A phenylalanine projects from a helix at this site on a putative nucleotidyltransferase from Cyanophyceae, with a tyrosine beside it and acidic residues nearby. The binder is a nanobody (VHH). Every structure here is a prediction, and every outcome comes from scoring the modelled interface rather than from measurement.

Target sequence: MIQSISSAQLASYRAHGQKREQERREYQLLRQQKGWFVARQSAQILKQEFRAKRVKLFGSMLYLKRIHRESDLDIAVEGLIDCQYFQAVTRLLDLSDLSVDLVQVEHINTKLLTIINQEGVDL

Starting nanobody: QVQLQESGGGLVQAGGSLRLTCALSERLPSGFSPGWFRQPPGKEREFVASLSLRRGSTHYTDSVKGRFTISRDNAENTLYLQMNSLKTEDTAVYYCAARGGRYTEDPSLYKYWGQGTQVTVSS

The predicted pose of the binder on its target:
Amino acid sequence: MIQSISSAQLASYRAHGQKREQERREYQLLRQQKGWFVARQSAQILKQEFRAKRVKLFGSMLYLKRIHRESDLDIAVEGLIDCQYFQAVTRLLDLSDLSVDLVQVEHINTKLLTIINQEGVDL
Amino acid sequence: QVQLQESGGGLVQAGGSLRLTCALSERLPSGFSPGWFRQPPGKEREFVASLSLRRGSTHYTDSVKGRFTISRDNAENTLYLQMNSLKTEDTAVYYCAARGGRYTEDPSLYKYWGQGTQVTVSS
């Protein structure tokens, strides 16, 4: 019985797969580092310029393996006045090319709030 | 602050078409996601469509794919929903909405809402 794939072909497939996985991991690490840096800048702005009480990072940026090139920066804020929301989001979007998803904890459903409280990281 | 106003609703026979218009009082930054929701009689508000301003991508609920098209006109600060091949199940009050960040199907995460326009599809 003749196999259709040689040992050399199998080794080549494994090497190609290992290289692609390494490149994906390196991208995820770099994006996570950028995400955390921008998140800390965002929290500083929200607290100092917009008088927010608390700011948390949540979502995919917390978990390396969830990070993809379309992953957004998910920020939860407590104490942002409603009339300042538009200005706050615009200000945060000027910090980087990352998309920012700003959530006011006072205006979300209980399910999402519980997730943010359990998994979110204070900034 | 941005204000949204829908127009273009009305009575139409099944199989017909309507184009809904949403006038925005201000240009939305590219990090925002405008969209459309609807509230059928006796039901909760449900997601219809959104447009990612950052990516230019569109998202639709399954029941309207291939029949509805969301688009915008930056020069007029206007969002559109072209509704073709209308069905009686499309009868609802249609709302335009916007949020800072990526699209979501969760209406509690949208900050800005219009007052709604009635669409009635007769058999």

Numbering is sequential along each chain and follows no antibody scheme. The phenylalanine is target F86, which at the start lies against binder V2, P29, F32 and Y112. Binder R55, R99 and R102 form salt bridges with an acidic patch made of target D72, D74 and D101.

## Variant 1: L28V and L109F

L28V in CDR1 and L109F in CDR3 together have a negative predicted effect, so the starting design stays. Binder L28 only grazes target F86, while L109 rests against target I108 and L112. The variant cannot be placed reliably on the target, which leaves no contacts to show which substitution is responsible.

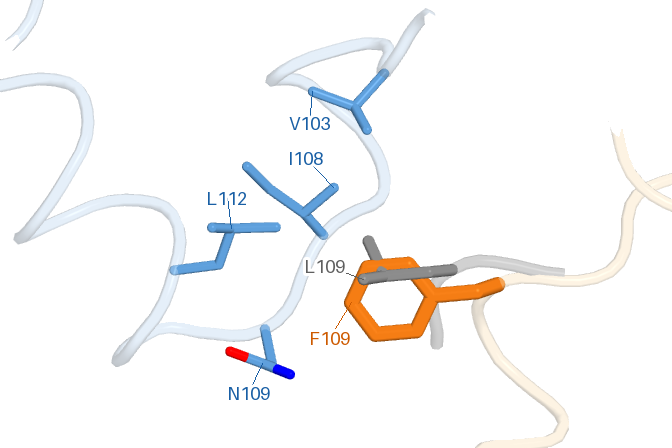
L109F near target V103, I108, N109 and L112, with the old side chain gray, the new one orange and target residues blue. Dashes in these pictures mark polar contacts in a single prediction; the description keeps to bonds found in a majority of the models.

## Variant 2: R55K, G101K and K111R

With R55K in CDR2 and G101K and K111R in CDR3, the design underperforms in silico, and none is kept. Beforehand, binder R55 contacts target E70 and D72, binder G101 lies close to target V100 and D101, and binder K111 pairs with target D82. The new binding orientation is uncertain, so the cause remains open.

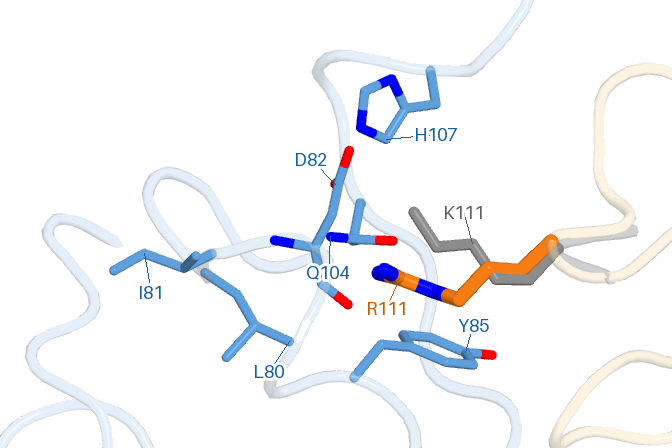
K111R, overlaid on the earlier design's pose, near target D82, Y85, Q104 and H107.

## Variant 3: S57R

S57R in CDR2 leaves the modelled interface about as good as before and is not adopted. The serine has no lasting contact, whereas the longer, positive arginine forms a salt bridge with target E70. Such a pair may repay little more than the cost of shedding water and ordering a flexible side chain.

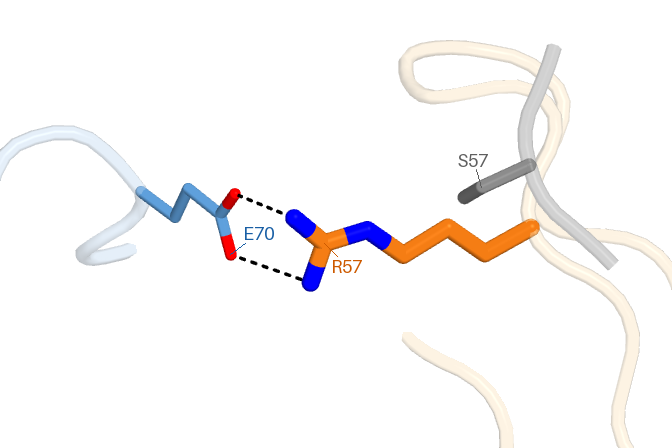
S57R beside target E70.

## Variant 4: K111V

K111V in CDR3 is predicted to stabilize the complex and gives the best design so far. The lysine lies against target D82 and Y85 and forms a salt bridge with D82. Valine keeps only the Y85 contact, and binder R54 also loses its hydrogen bond to the backbone of target D97. A compact hydrophobic group may suit the tyrosine ring well enough to outweigh these polar losses.

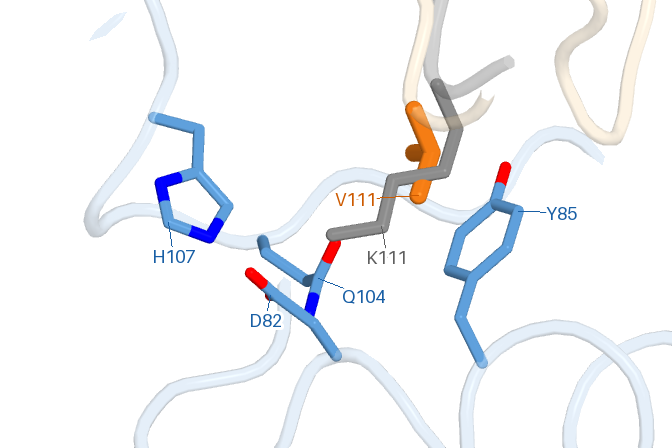
K111V among target D82, Y85, Q104 and H107.

## Variant 5: V111S

With V111S at the same CDR3 position, the modelled interface deteriorates sharply, and valine stays. Valine sits against target Y85, but the serine variant has no dependable pose to compare. Serine is smaller and polar, so a loss of nonpolar contact with the ring is a plausible cause.

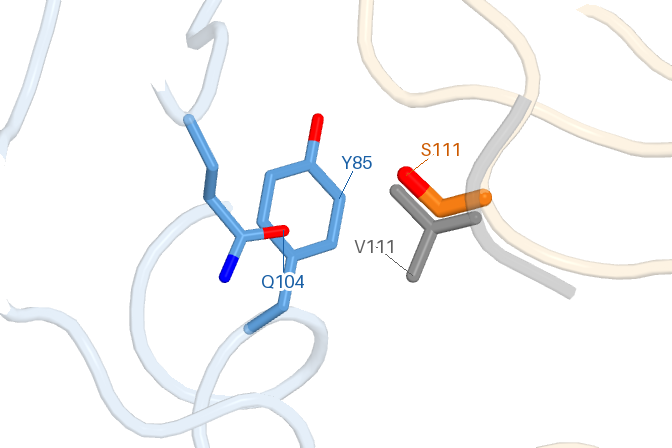
V111S near target Y85 and Q104.

## Variant 6: E26I, S30D and S52Y

Combining E26I and S30D in CDR1 with S52Y in CDR2 gives a variant that is superior by the score, and all three carry forward. Binder I26 settles against target F86, which the glutamate hardly reaches, and Y52 adds a hydrogen bond to target S99. Position 30 makes no regular contact in either form.

Elsewhere, binder R54 gains hydrogen bonds to the target backbone at D97 and L98. Binder R102 gains one at target E70 but loses its salt bridges with target D74 and D101. Both the hydrophobic isoleucine and the longer reach of tyrosine could help, though neither is isolated.

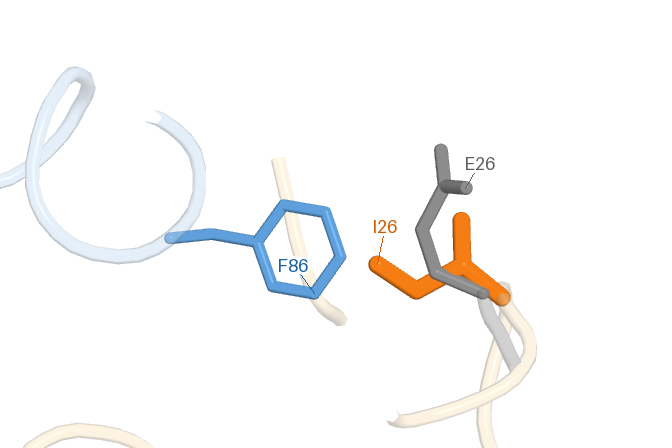
E26I beside target F86.

## Variant 7: P34L and Y112L

The predicted effect of P34L in CDR1 with Y112L in CDR3 is positive, making this the best design so far. Binder Y112 touches target Y85 and hydrogen-bonds to the backbone of target F86, whereas neither new leucine holds a steady contact. Binder L28 now meets target F86, while R54 and S108 lose hydrogen bonds to the target backbone at L98 and N109. The loops may settle differently, but the contacts do not clearly explain the gain.

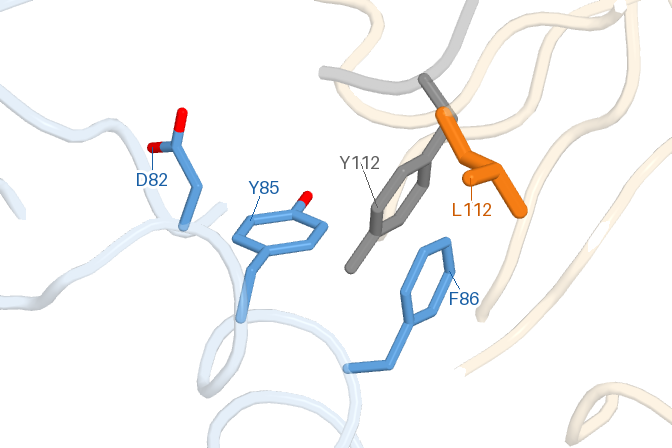
Y112L near target D82, Y85 and F86.

## Variant 8: S57R

S57R in CDR2, now on the updated design, is about neutral by the score and is left out. Arginine again reaches target E70 from a position where serine has no partner. In both backgrounds, the added salt bridge brings no clear predicted benefit.

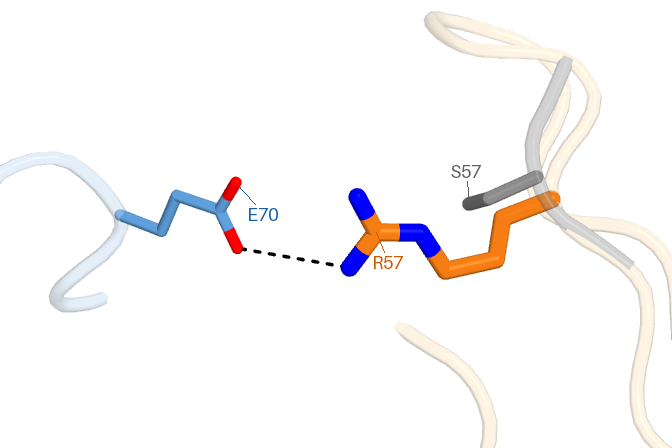
S57R with target E70.

## Variant 9: Y52G, V111P and L112Y

Y52G in CDR2, together with V111P and L112Y in CDR3, is predicted to destabilize the complex greatly, and the set is dropped. Glycine removes the hydrogen bond to target S99, and binder F32 loses contact with target L93. Proline still touches target Y85, Y112 regains its contacts with target Y85 and F86, and binder S108 again bonds to the backbone of target N109. The missing Y52 side chain or proline's restricted backbone could account for the decline.

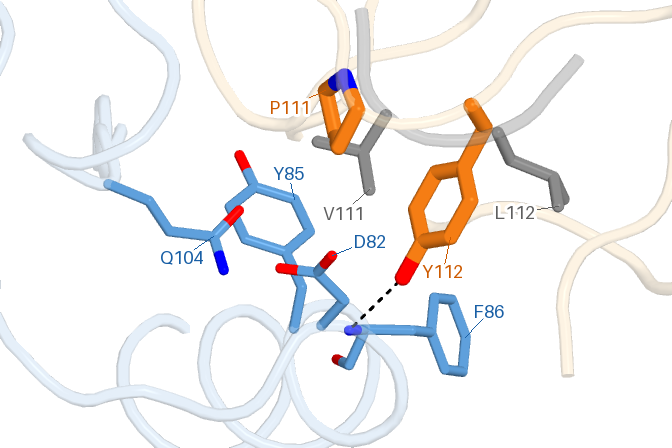
V111P and L112Y near target D82, Y85, F86 and Q104.

## Variant 10: P29Y

P29Y in CDR1 is far inferior by the score, so proline remains. The proline only brushes target T90 and L93, and tyrosine makes fuller contact with T90. However, binder V2 and L28 come away from target F86, and binder G101 loses its backbone hydrogen bond with target V100. Replacing a small, rigid residue with a bulky one may reshape CDR1 and shift the binder.

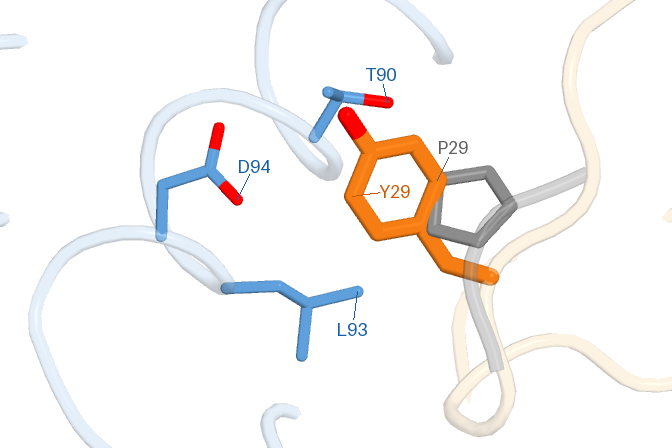
P29Y near target T90, L93 and D94.

## Variant 11: R55Y

R55Y in CDR2 performs about level with the best design so far in silico and is not carried forward. The arginine leans on target E70, while tyrosine finds no consistent partner. That contact therefore seems to contribute little here.

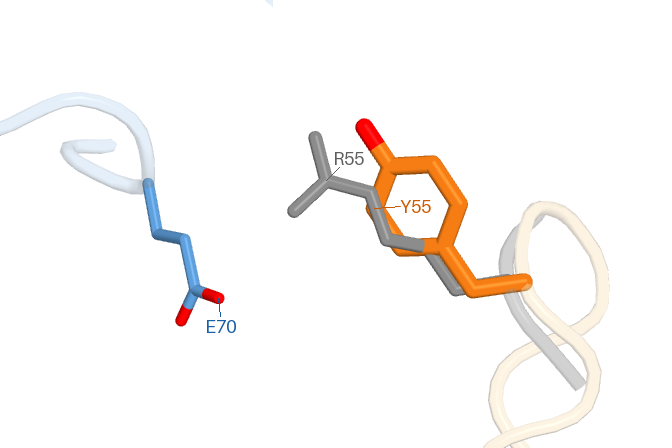
R55Y beside target E70.

## Variant 12: V111F

V111F in CDR3 has a strongly negative predicted effect, and valine is retained. Phenylalanine keeps valine's contact with target Y85 and also reaches target F86, but the hydrogen bond from the backbone of binder G100 to Y85 disappears. The larger ring probably disturbs the fit around the tyrosine, which suggests that size matters here as well as hydrophobicity.

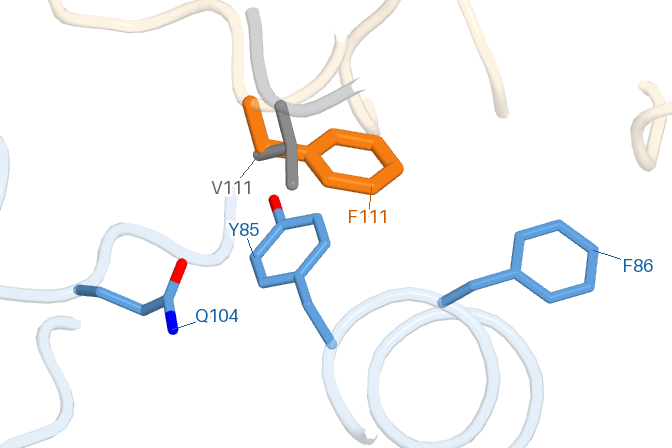
V111F among target Y85, F86 and Q104.

## Variant 13: L28F

With L28F in CDR1, the modelled interface improves, and the variant becomes the best design so far. Both side chains lie against target F86, so no new partner explains the gain. An aromatic ring may offer F86 a broader or better-matched surface than leucine does.

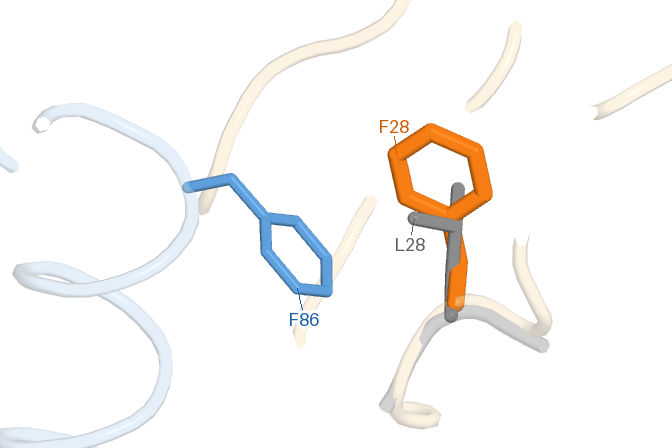
L28F beside target F86.

## Variant 14: R27S, F28I and G101D

A variant carrying R27S and F28I in CDR1 and G101D in CDR3 underperforms badly in silico and is discarded. Binder position 27 remains marginal to target F86, and I28 still touches that ring. The glycine's backbone hydrogen bond with target V100 is lost, and the new aspartate sits close to target D72, D74 and D101, all likewise negative.

Binder R102 also loses its packing with target E70 and its salt bridge with target D72, and R54 its bond to target D97. Charge repulsion is a likely contributor, although the loss of the F28 ring may matter too.

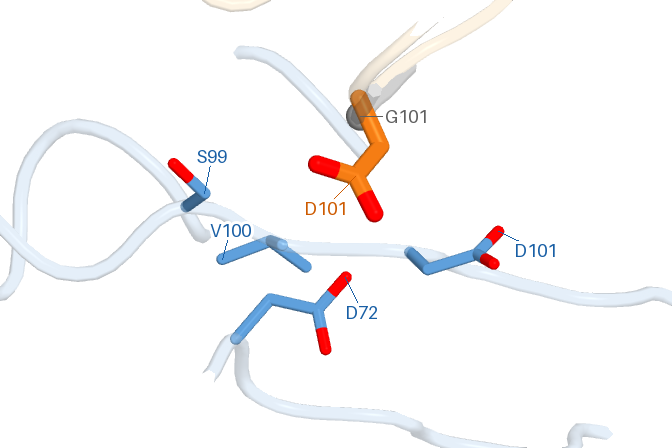
Binder G101D near target D72, S99, V100 and D101.

## Variant 15: S33T and L112Y

S33T in CDR1 plus L112Y in CDR3 is inferior by the score, and neither is kept. Position 33 has no steady target partner before or after. Binder L112 by now touches target Y85, and tyrosine adds packing with target F86 and a hydrogen bond to its backbone. Binder S108 gains a bond to target N109, but R102 and V111 lose packing with target E70 and D82, respectively. These losses may outweigh the additions.

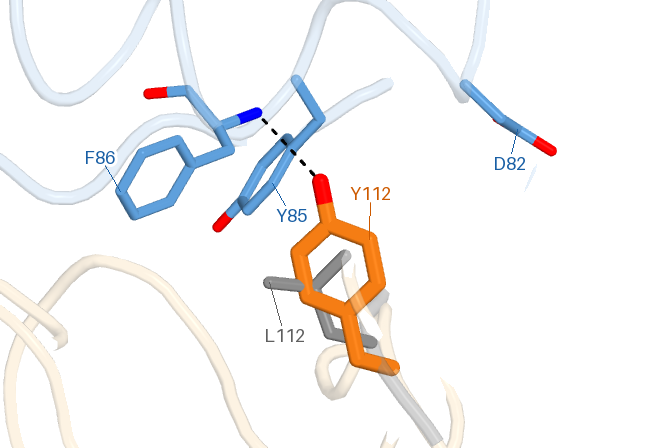
L112Y near target D82, Y85 and F86.

## Variant 16: F32I and G100V

F32I in CDR1 and G100V in CDR3 are together predicted to destabilize the complex severely, so both are rejected. Binder F32 spans target F86, V89 and L93, and the backbone of binder G100 hydrogen-bonds to target Y85. No trustworthy pose emerges for the variant. Isoleucine might cover less of the helix, or valine might crowd a space that suits glycine.

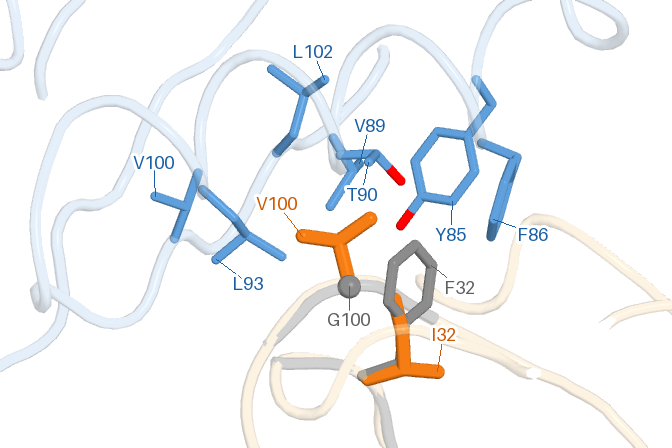
F32I and G100V, overlaid on the earlier design's pose, near target Y85, F86, V89 and L93.

## Variant 17: L112Y

When L112Y in CDR3 is made alone, the predicted effect is negative, and leucine stays. Tyrosine keeps the contact with target Y85 and again adds packing and a backbone hydrogen bond at target F86, while binder V111 again parts from target D82. The bigger side chain may displace its neighbour. This substitution could thus explain variant 15 without any contribution from S33T.

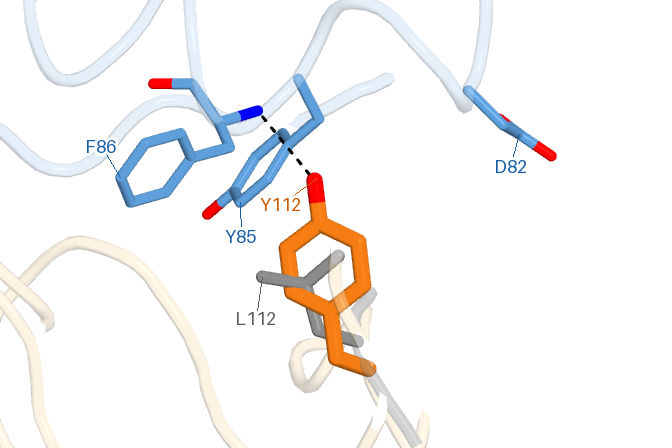
L112Y with target D82, Y85 and F86.

## Variant 18: F32T, Y52N and L112R

With F32T in CDR1, Y52N in CDR2 and L112R in CDR3, the modelled interface deteriorates greatly, and none is adopted. Threonine touches target F86 but no longer V89 or L93, and asparagine lacks the bond to target S99. Arginine exchanges contact with target Y85 for contact with F86 and a hydrogen bond to the backbone of target D82.

Binder P29 picks up target V89, but V2 and I26 leave target F86, and R54 releases target D97. Thinner hydrophobic cover of the helix is a reasonable explanation, though the three effects cannot be separated.

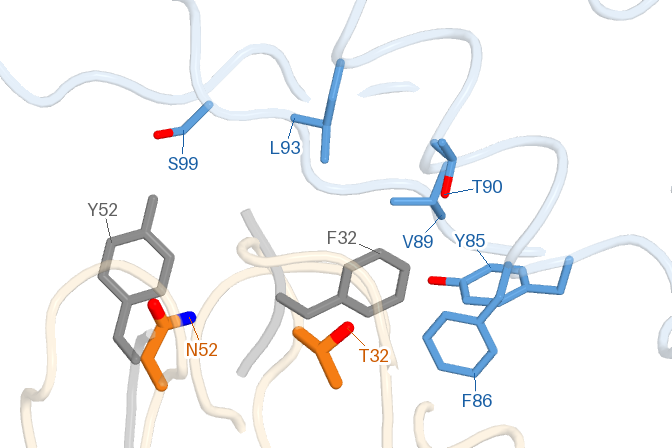
F32T and Y52N near target F86, V89, L93 and S99.

## The final design

The best design overall is variant 13, which is far superior to the starting nanobody by the score. It carries E26I, L28F, S30D, P34L, S52Y, K111V and Y112L.

Final sequence: QVQLQESGGGLVQAGGSLRLTCALSIRFPDGFSLGWFRQPPGKEREFVASLYLRRGSTHYTDSVKGRFTISRDNAENTLYLQMNSLKTEDTAVYYCAARGGRYTEDPSLYVLWGQGTQVTVSS

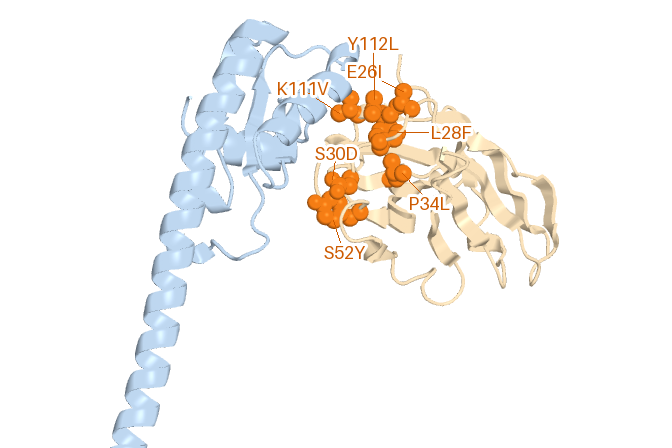
The whole final complex, with the target pale blue, the binder pale orange and side chains that differ from the start as orange spheres.

## What this target wants from a binder

The predictions favor a hydrophobic enclosure for target F86, built from binder V2, I26, F28, P29 and F32, with F32 extending to target V89 and L93. Single substitutions support phenylalanine over leucine at 28 and proline over tyrosine at 29. Beside target Y85, they favor moderate-sized aliphatic side chains: valine at binder 111 over lysine, serine or phenylalanine, and leucine at binder 112 over tyrosine. Binder L109 covers another hydrophobic patch at target V103, I108 and L112.

On the polar side, the favored model keeps binder G100 and G101, whose backbones bond to target Y85 and V100. Binder R99 pairs with target D101, and R102 with target E70 and D72. Binder Y52, R54 and D106 hydrogen-bond to target S99, D97 and N109, respectively, although none of these polar-side positions is tested alone.

The predictions argue against polar or bulky residues at binder 111 and, less certainly, against shrinking F32 or Y52, replacing those glycines, or bringing negative charge to the acidic patch. An extra salt bridge to target E70 earns little, and added contacts are generally disfavored when they unsettle the fit around target Y85 and F86.